# Editing a minibinder against a bacterial cysteine-rich small domain-containing protein

A binder for this site had to solve a mixed chemical problem. The target, a bacterial cysteine-rich small domain-containing protein, presented aromatic rings from helices and strands beside loops studded with cysteines and charged groups. Covering the nonpolar surfaces meant also accommodating their polar neighbors.

Target sequence: MSYTKWFDAHAFKHKKIIDKLVESDYSKEEIVEYFDFDNMVEKELDFCPLYKDNKKCHNMEKLNCYTCACPNFRFNDDGLGTYNEFKILSTCDIDNGEEFAGKGVIHQDCSSCTVPHHKAYALKNFSLNWLEMMKNCKPK

Starting 70-residue minibinder: QSLFEELIAENLSPDAVREFVYIYFMRGIPHANIQEILEKMKEAVENSDLDEDEKDEVLEEIEEYLELLQ

This is the structural model for those sequences.
């Protein structure tokens, strides 16, 4: 699955949840709270592959899934550039996390970064439209 | 099996394994969890309709990522 295909599929999953919450008159704060791991793991089992195992992706007392992936993620399935003959496929706009290099390509590895998983971050960057929050991720 | 694992089984190839790993890096999924999912994917490959040469190619890719993630 390419970055583009995943972003489009995830936006659809997110929209389905948002549509029902908006229809039920959820406020902005209630919507973001709904996306806390403790709620999502029980109510939206298909949203994340870790939910079936009741596993958080980071060791956080409160983990929020509203802005999963991350608004700071940058990708191009055809490449953002090259470094020492490696094709760069993704990076972080704020230079957090690590890079993973192998098989002639470089990818952004966010496994050590919690930035998008804080409730306050989701509230600050809030939109009902997940693709709007992620608008800078794809090349223009 | 999860829907995600069934989708991987339909499109089993070395490229699909690589793309799966990259998506999980982007999402910030811990390496241990990626390794666990890759192990489940090996089982799906073994049970698939791929011929033996195709299975060997996909399994080799999975093992390479398991080694890289250590």
């Amino acid at each position: 699955m390419s970055y583009t295909k995943w972003f489009d599929a995830h936006a659809f999953k997110h929209k389905k949840i948002i549509d029902k919450l908006v229809e039920s008159d959820y406020s902005k704060e209630e919507i973001v709270e709904y996306f806390d791991f403790d709620n999502m793991v029980e109510k939206e089992l298909d949203f994340c592959p870790l939910y079936k195992d009741n596993k958080k992706c980071h060791n956080m007392e409160k983990l929020n899934c509203y802005t999963c992936a991350c608004p700071n993620f940058r990708f191009n399935d055809d490449g953002l550039g090259t470094y020492n003959e490696f094709k760069i496929l993704s990076t972080c706009d704020i230079d957090n996390g690590e890079e993973f290099a192998g098989k002639g390509v470089i990818h952004q590895d966010c496994s050590s970064c919690t930035v998008p998983h804080h409730k306050a971050y989701a509230l600050k960057n809030f939109s009902l439209n997940w693709l709007e929050m992620m608008k800078n991720c794809k090349p223009k | 099996q999860s829907l995600f694992e069934e989708l991987i089984a339909e499109n089993l190839s070395p490229d699909a394994v690589r793309e799966f790993v990259y998506i999980y890096f982007m999402r910030g999924i811990p390496h241990a969890n990626i390794q666990e999912i890759l192990e489940k994917m090996k089982e799906a490959v073994e049970n698939s309709d791929l011929d033996e040469d195709e299975k060997d190619e996909v399994l080799e890719e999975i093992e390479e990522y398991l080694e890289l993630l250590q």

All structures and effects on binding here were computed by a structure prediction model, not measured. Each step edited the binder and was compared with the working design, the best one up to that point.

## Step 1: glutamate 19 to tyrosine, isoleucine 23 to leucine, glycine 28 to leucine

The predicted consequence of these three edits was much worse binding. In the binder's second helix, Glu19 had hydrogen-bonded to the backbone of target Met1, and Ile23 had rested against target Tyr3 and Trp6. Gly28, in the following loop, had only grazed the target. The variant could not be placed reliably, so no single cause emerged, and the starting design stayed.

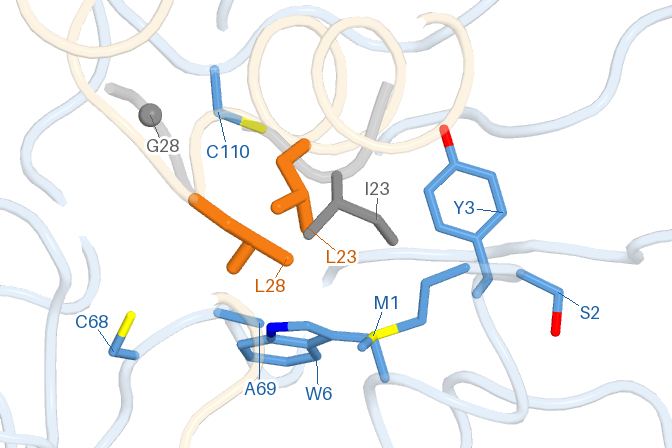
Glycine 28 to leucine and isoleucine 23 to leucine, overlaid on the earlier pose near target Tyr3, Trp6 and Cys110, with old side chains gray, new ones orange and target residues blue. In every panel, a dashed line is a polar contact in that particular model; some don't hold up in repeat predictions, and the text doesn't count them.

## Step 2: tyrosine 22 to phenylalanine

The edit removed a single hydroxyl, and the predicted hold on the target was far looser. Binder Tyr22, in the second helix, had lain against target Tyr3 and His107. With phenylalanine, no dependable binding arrangement appeared. The original contacts did not explain so large an effect, and the edit was dropped.

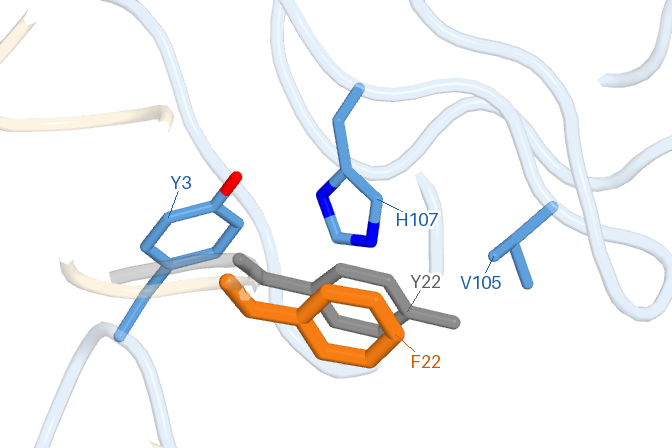
Tyrosine 22 to phenylalanine beside target Tyr3, Val105 and His107.

## Step 3: glycine 28 to valine, proline 30 to valine

The modelled effect of this pair was strongly detrimental. Both positions sat in the loop after the binder's second helix, where Pro30 had touched target Cys57. Glycine and proline favor backbone shapes that valine often does not, so the turn may have been disturbed, though the variant's placement was too uncertain to tell. Neither edit was kept.

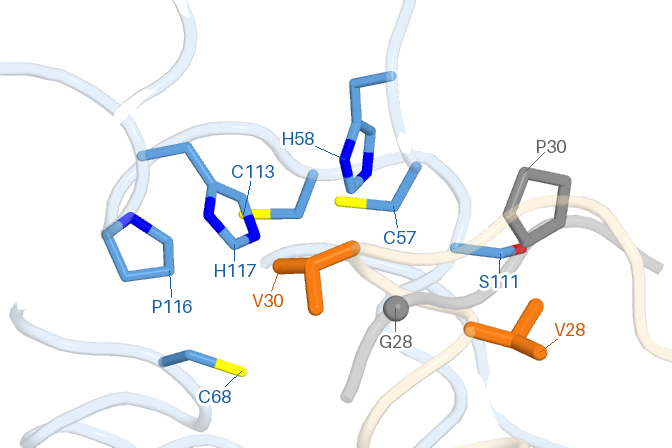
Glycine 28 to valine and proline 30 to valine, overlaid on the earlier pose near target Cys57, His58 and Ser111.

## Step 4: isoleucine 29 to valine, leucine 69 to tyrosine

With these two edits, predicted binding worsened sharply. Binder Ile29, in the same loop, had leaned on target Leu50, while Leu69 in the last helix had just brushed target Phe100. One side chain shrank and the other grew, but without a trustworthy complex their effects could not be read. The starting design remained in place.

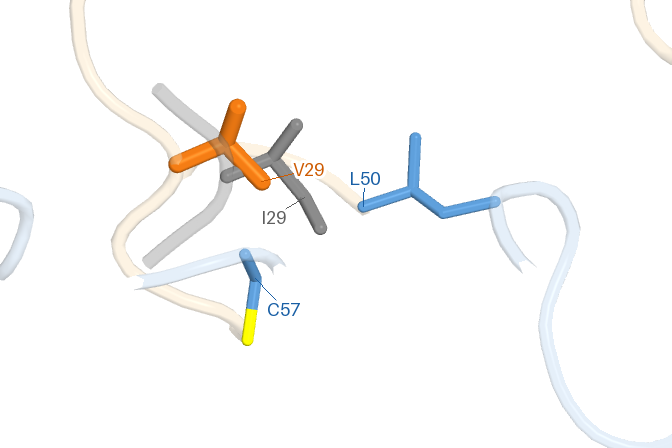
Isoleucine 29 to valine near target Leu50 and Cys57.

## Step 5: phenylalanine 25 to leucine

This edit to the second helix made the predicted hold far tighter. Like phenylalanine, binder Leu25 nestled against target Phe100 and Asp109 and kept a backbone-to-backbone hydrogen bond with target Cys110.

The differences lay elsewhere: binder Val21 and Leu69 now pressed on target Phe100, and binder Leu7 reached target Met1. The smaller side chain plausibly let its neighbors close around the target's ring. This variant became the working design.

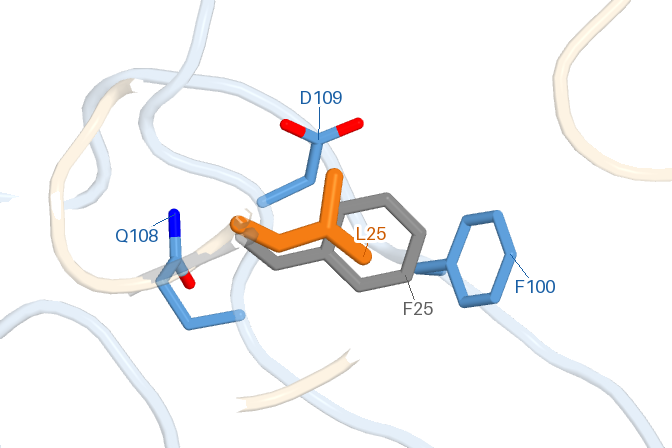
Phenylalanine 25 to leucine beside target Phe100, Gln108 and Asp109.

## Step 6: leucine 3 to lysine, leucine 68 to phenylalanine

The effect of these edits on computed binding was detrimental. Near the binder's N-terminus, Leu3 had touched target Met1, whereas lysine only skimmed target Asp46. Binder Leu7 lost Met1 too. In the last helix, Phe68 met target Phe100 as leucine had. Lost nonpolar packing was a possible cause, but neither edit was isolated, and both were discarded.

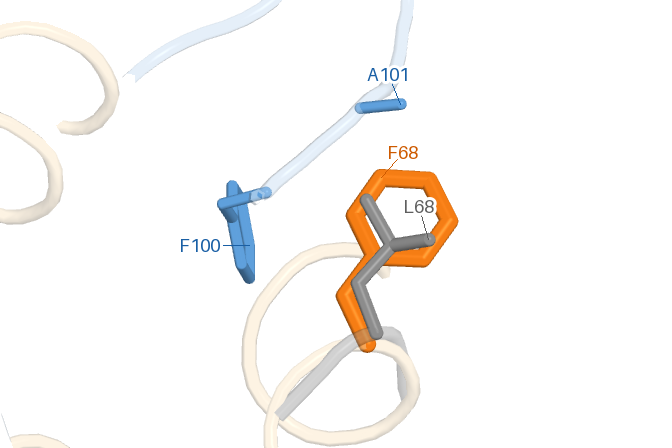
Leucine 68 to phenylalanine beside target Phe100 and Ala101.

## Step 7: glutamate 19 to leucine, tyrosine 22 to alanine

With this pair in the second helix, predicted binding improved. Binder Leu19 gave up glutamate's hydrogen bond but lay against target Met1 and Ser2. Ala22 touched both target Tyr3 and His107, where tyrosine in the working design had reached only His107. Binder His31 also gained contact with target Phe100.

Removing the ring may have let the helix sit closer, although the edits shared the credit. Both were carried forward, showing that the hydroxyl removed in step 2 was dispensable in this setting.

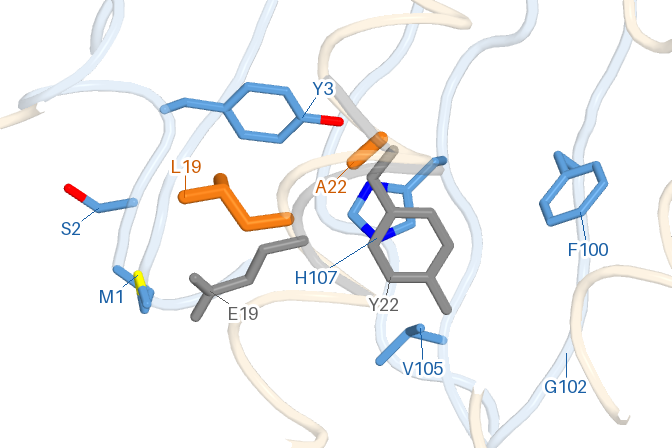
Glutamate 19 to leucine and tyrosine 22 to alanine near target Met1, Ser2, Tyr3 and His107.

## Step 8: leucine 7 to glutamine, isoleucine 37 to histidine, lysine 40 to arginine

The modelled hold after these three edits was tighter. In the binder's third helix, His37 preserved isoleucine's contact with target Pro49 and added a hydrogen bond to target Asp53. Arg40 formed a salt bridge with that aspartate, which lysine had scarcely reached. Position 7, in the first helix, had no lasting target contact before or after.

Binder Leu3 also settled onto target Phe47, Cys48 and Pro49, while binder His31 left target Phe100. Supplying partners for the carboxylate probably helped, though no edit was tested alone. All three entered the working design.

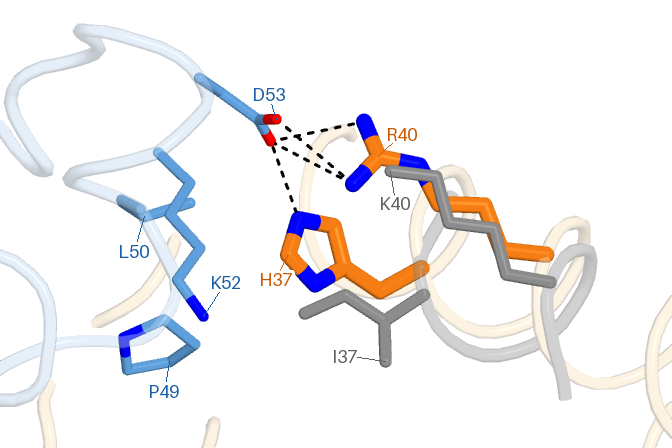
Isoleucine 37 to histidine and lysine 40 to arginine near target Pro49 and Asp53.

## Step 9: leucine 3 to tyrosine, arginine 27 to methionine

The predicted effect of this pair was unfavorable. Binder Tyr3 found no stable replacement for leucine's contacts. In the second helix, Arg27 had lain along target Trp6, Cys48 and Cys68 and hydrogen-bonded to the backbone of target Phe47. Methionine touched target Trp6, Pro49 and Cys68 but could not donate that bond. Binder Phe4 and Glu5 also lost contacts, and the pair was rejected.

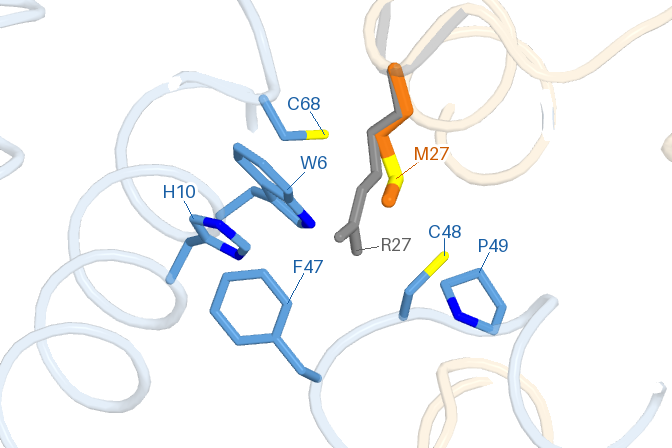
Arginine 27 to methionine among target Trp6, Phe47, Pro49 and Cys68.

## Step 10: arginine 27 to methionine, leucine 68 to lysine

For this combination, computed binding worsened. Binder Met27 again lacked the hydrogen bond, and the unedited Leu3 slipped off target Phe47, Cys48 and Pro49. Binder Lys68 still touched target Phe100, presumably through its hydrocarbon stem, and binder Gln7 picked up target Met1. The working design was unchanged.

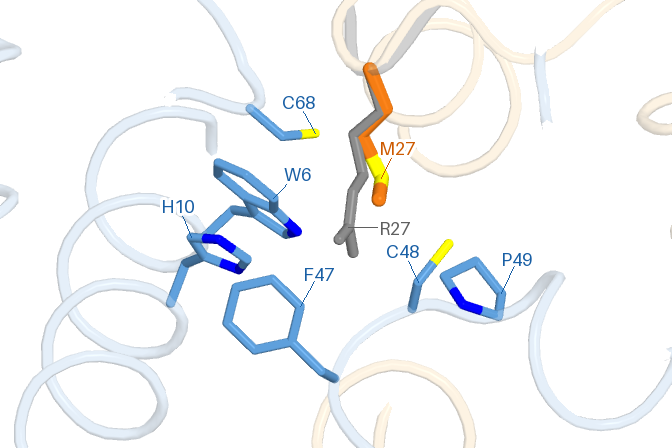
Arginine 27 to methionine near target Trp6, Phe47 and Cys48.

## Step 11: leucine 3 to alanine, histidine 37 to glutamine

These edits left the predicted hold looser. Binder Ala3 lost leucine's patch and merely grazed target Lys13, while Gln37 made only glancing contact with target Pro49 and Asp53. Binder Glu5 lost its hydrogen bond to target Trp6, and binder Glu6 its salt bridge with target Lys52. Either edit could have been responsible, and neither was retained.

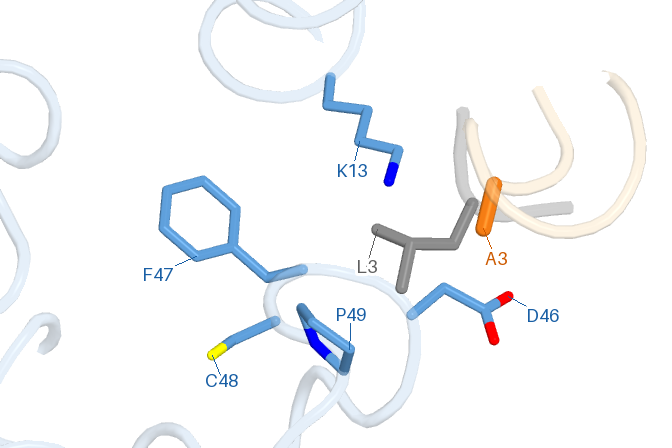
Leucine 3 to alanine near target Lys13, Phe47, Cys48 and Pro49.

## Step 12: arginine 27 to methionine, histidine 37 to glutamine

The effect on modelled binding was detrimental. The binder lost its hydrogen bonds to target Phe47 and Asp53, and its Leu3 again came away. Glutamine can donate hydrogen bonds, but here it seemed unable to reproduce the geometry of histidine's ring. Both edits were set aside.

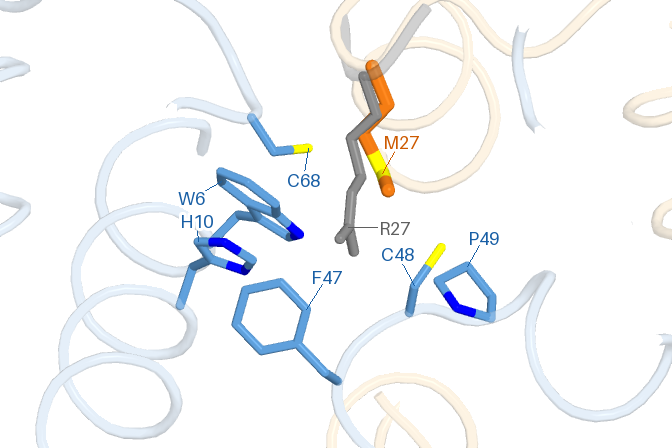
Arginine 27 to methionine beside target Trp6, Phe47 and Pro49.

## Step 13: isoleucine 29 to asparagine, leucine 68 to isoleucine

With these edits, predicted binding fell steeply. Binder Ile29 had covered target Pro49 and Leu50, whereas polar asparagine hardly engaged the surface. Binder Arg27 lost its hydrogen bond and binder Asn33 left target Leu50, while Ile68 maintained contact with target Phe100. The losses clustered around the binder's loop, suggesting, without proving, that it needed isoleucine's nonpolar bulk. The variant was dropped.

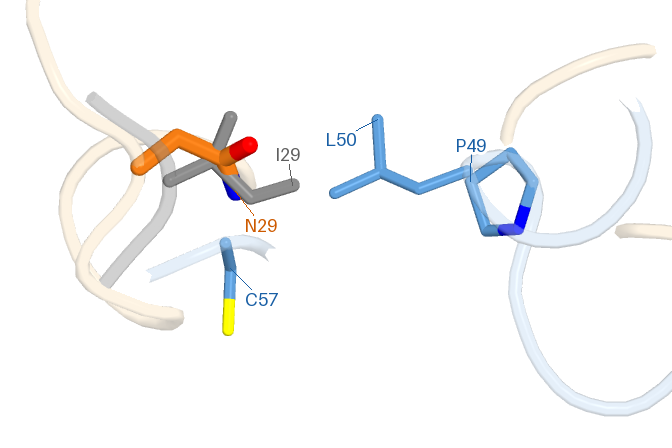
Isoleucine 29 to asparagine near target Pro49, Leu50 and Cys57.

## Step 14: arginine 27 to methionine

Made alone, this edit loosened the predicted hold. The bond to the backbone of target Phe47 disappeared, as did binder Leu3's packing, though binder His31 regained target Phe100. This edit was therefore enough to cause a setback like those of steps 9, 10 and 12. Methionine could apparently mimic arginine's stem but not its polar tip, so arginine stayed.

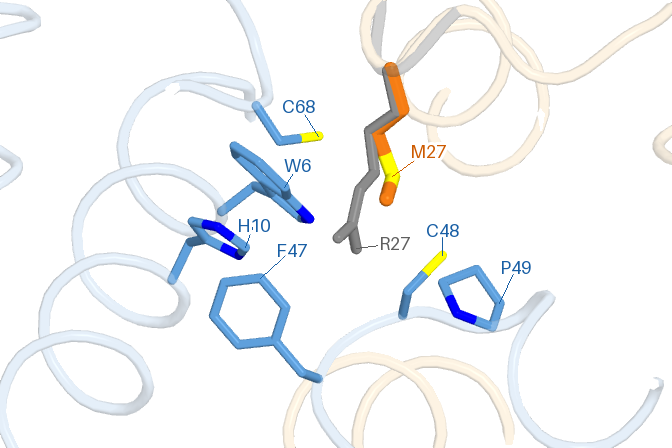
Arginine 27 to methionine near target Trp6, Phe47, Cys48 and Cys68.

## Step 15: leucine 25 to phenylalanine, leucine 69 to tyrosine

The computed effect of this pair was severely detrimental. Binder Phe25 kept leucine's contacts, but Tyr69 no longer held target Phe100, and binder Leu3 lost its patch. The result agreed with step 5 and with the idea that larger rings crowded this region, though the two contributions could not be separated. Both leucines remained.

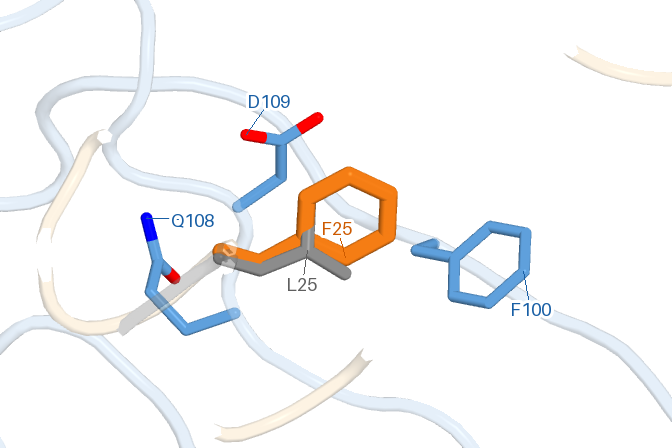
Leucine 25 to phenylalanine beside target Phe100, Gln108 and Asp109.

## Step 16: serine 2 to asparagine

With this edit, predicted binding held about level. At the binder's N-terminus, both small polar residues only brushed target Lys13, so there was probably little to gain or lose. The working design kept serine.

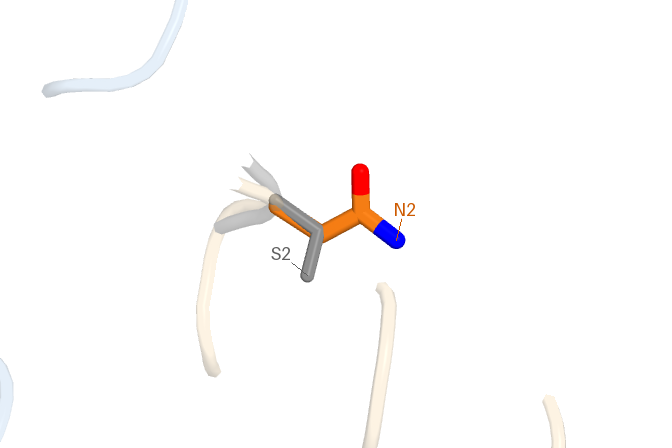
Serine 2 to asparagine, with no target residue close enough to be drawn.

## Step 17: leucine 19 to phenylalanine, leucine 25 to serine, glutamate 61 to isoleucine

After these three edits, the expected hold was much looser. Binder Phe19 extended its contacts to target Tyr3 and Leu89, but Ser25 lost target Phe100 despite keeping the backbone hydrogen bond. In the last helix, Ile61 gave up glutamate's salt bridge with target Lys103, and binder Leu3 came away too. These losses may have outweighed the added packing, and none of the edits was kept.

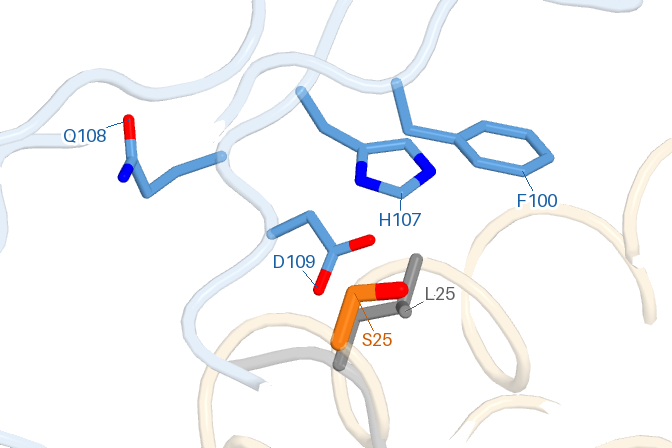
Leucine 25 to serine near target Phe100, His107 and Asp109.

## Step 18: asparagine 33 to tyrosine

The predicted effect of this edit was essentially neutral. In the binder's third helix, Tyr33 kept asparagine's contact with target Leu50 and also reached target Lys55. The extra contact brought no clear benefit, so asparagine was retained.

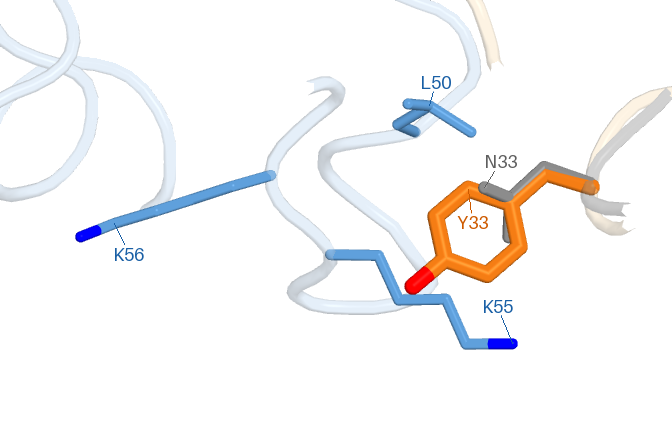
Asparagine 33 to tyrosine near target Leu50, Lys55 and Lys56.

## The final design and what the predictions favored

The best design was the one from step 8, carrying Gln7, Leu19, Ala22, Leu25, His37 and Arg40. Its interface was modelled confidently, and its predicted binding was far better than at the start.

Final sequence: QSLFEEQIAENLSPDAVRLFVAIYLMRGIPHANIQEHLERMKEAVENSDLDEDEKDEVLEEIEEYLELLQ

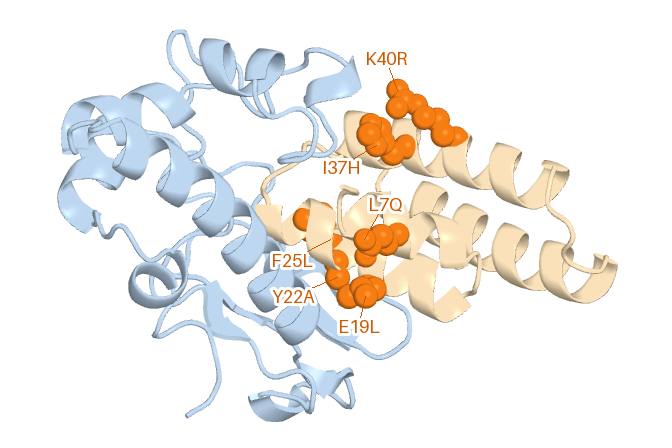
The whole final complex, with the target pale blue, the binder pale orange and side chains that differ from the start shown as orange spheres.

The predictions favored moderate nonpolar side chains around target Phe100: leucine at binder position 25, the clearest single gain, supported by Val21, Tyr65, Leu68 and Leu69. Near the target's N-terminus they favored binder Leu19 paired with a small Ala22. Binder Ile23 and the never-edited Met26 covered target Tyr3 and Trp6, while binder Leu3 and Ile29 supplied nonpolar contact around target Pro49.

Polar groups were favored where they had specific partners. Binder Arg27 combined packing with a bond to the target's backbone, binder His37 and Arg40 met target Asp53, and binder Glu61 and Glu64 met target Lys103.

The predictions argued most directly against phenylalanine at binder position 25, methionine at 27 and, in the starting design, phenylalanine at 22. More tentatively, because those edits came in groups, they argued against serine at 25, tyrosine at 69, replacing Leu3 or His37, and altering the loop from Gly28 to Pro30.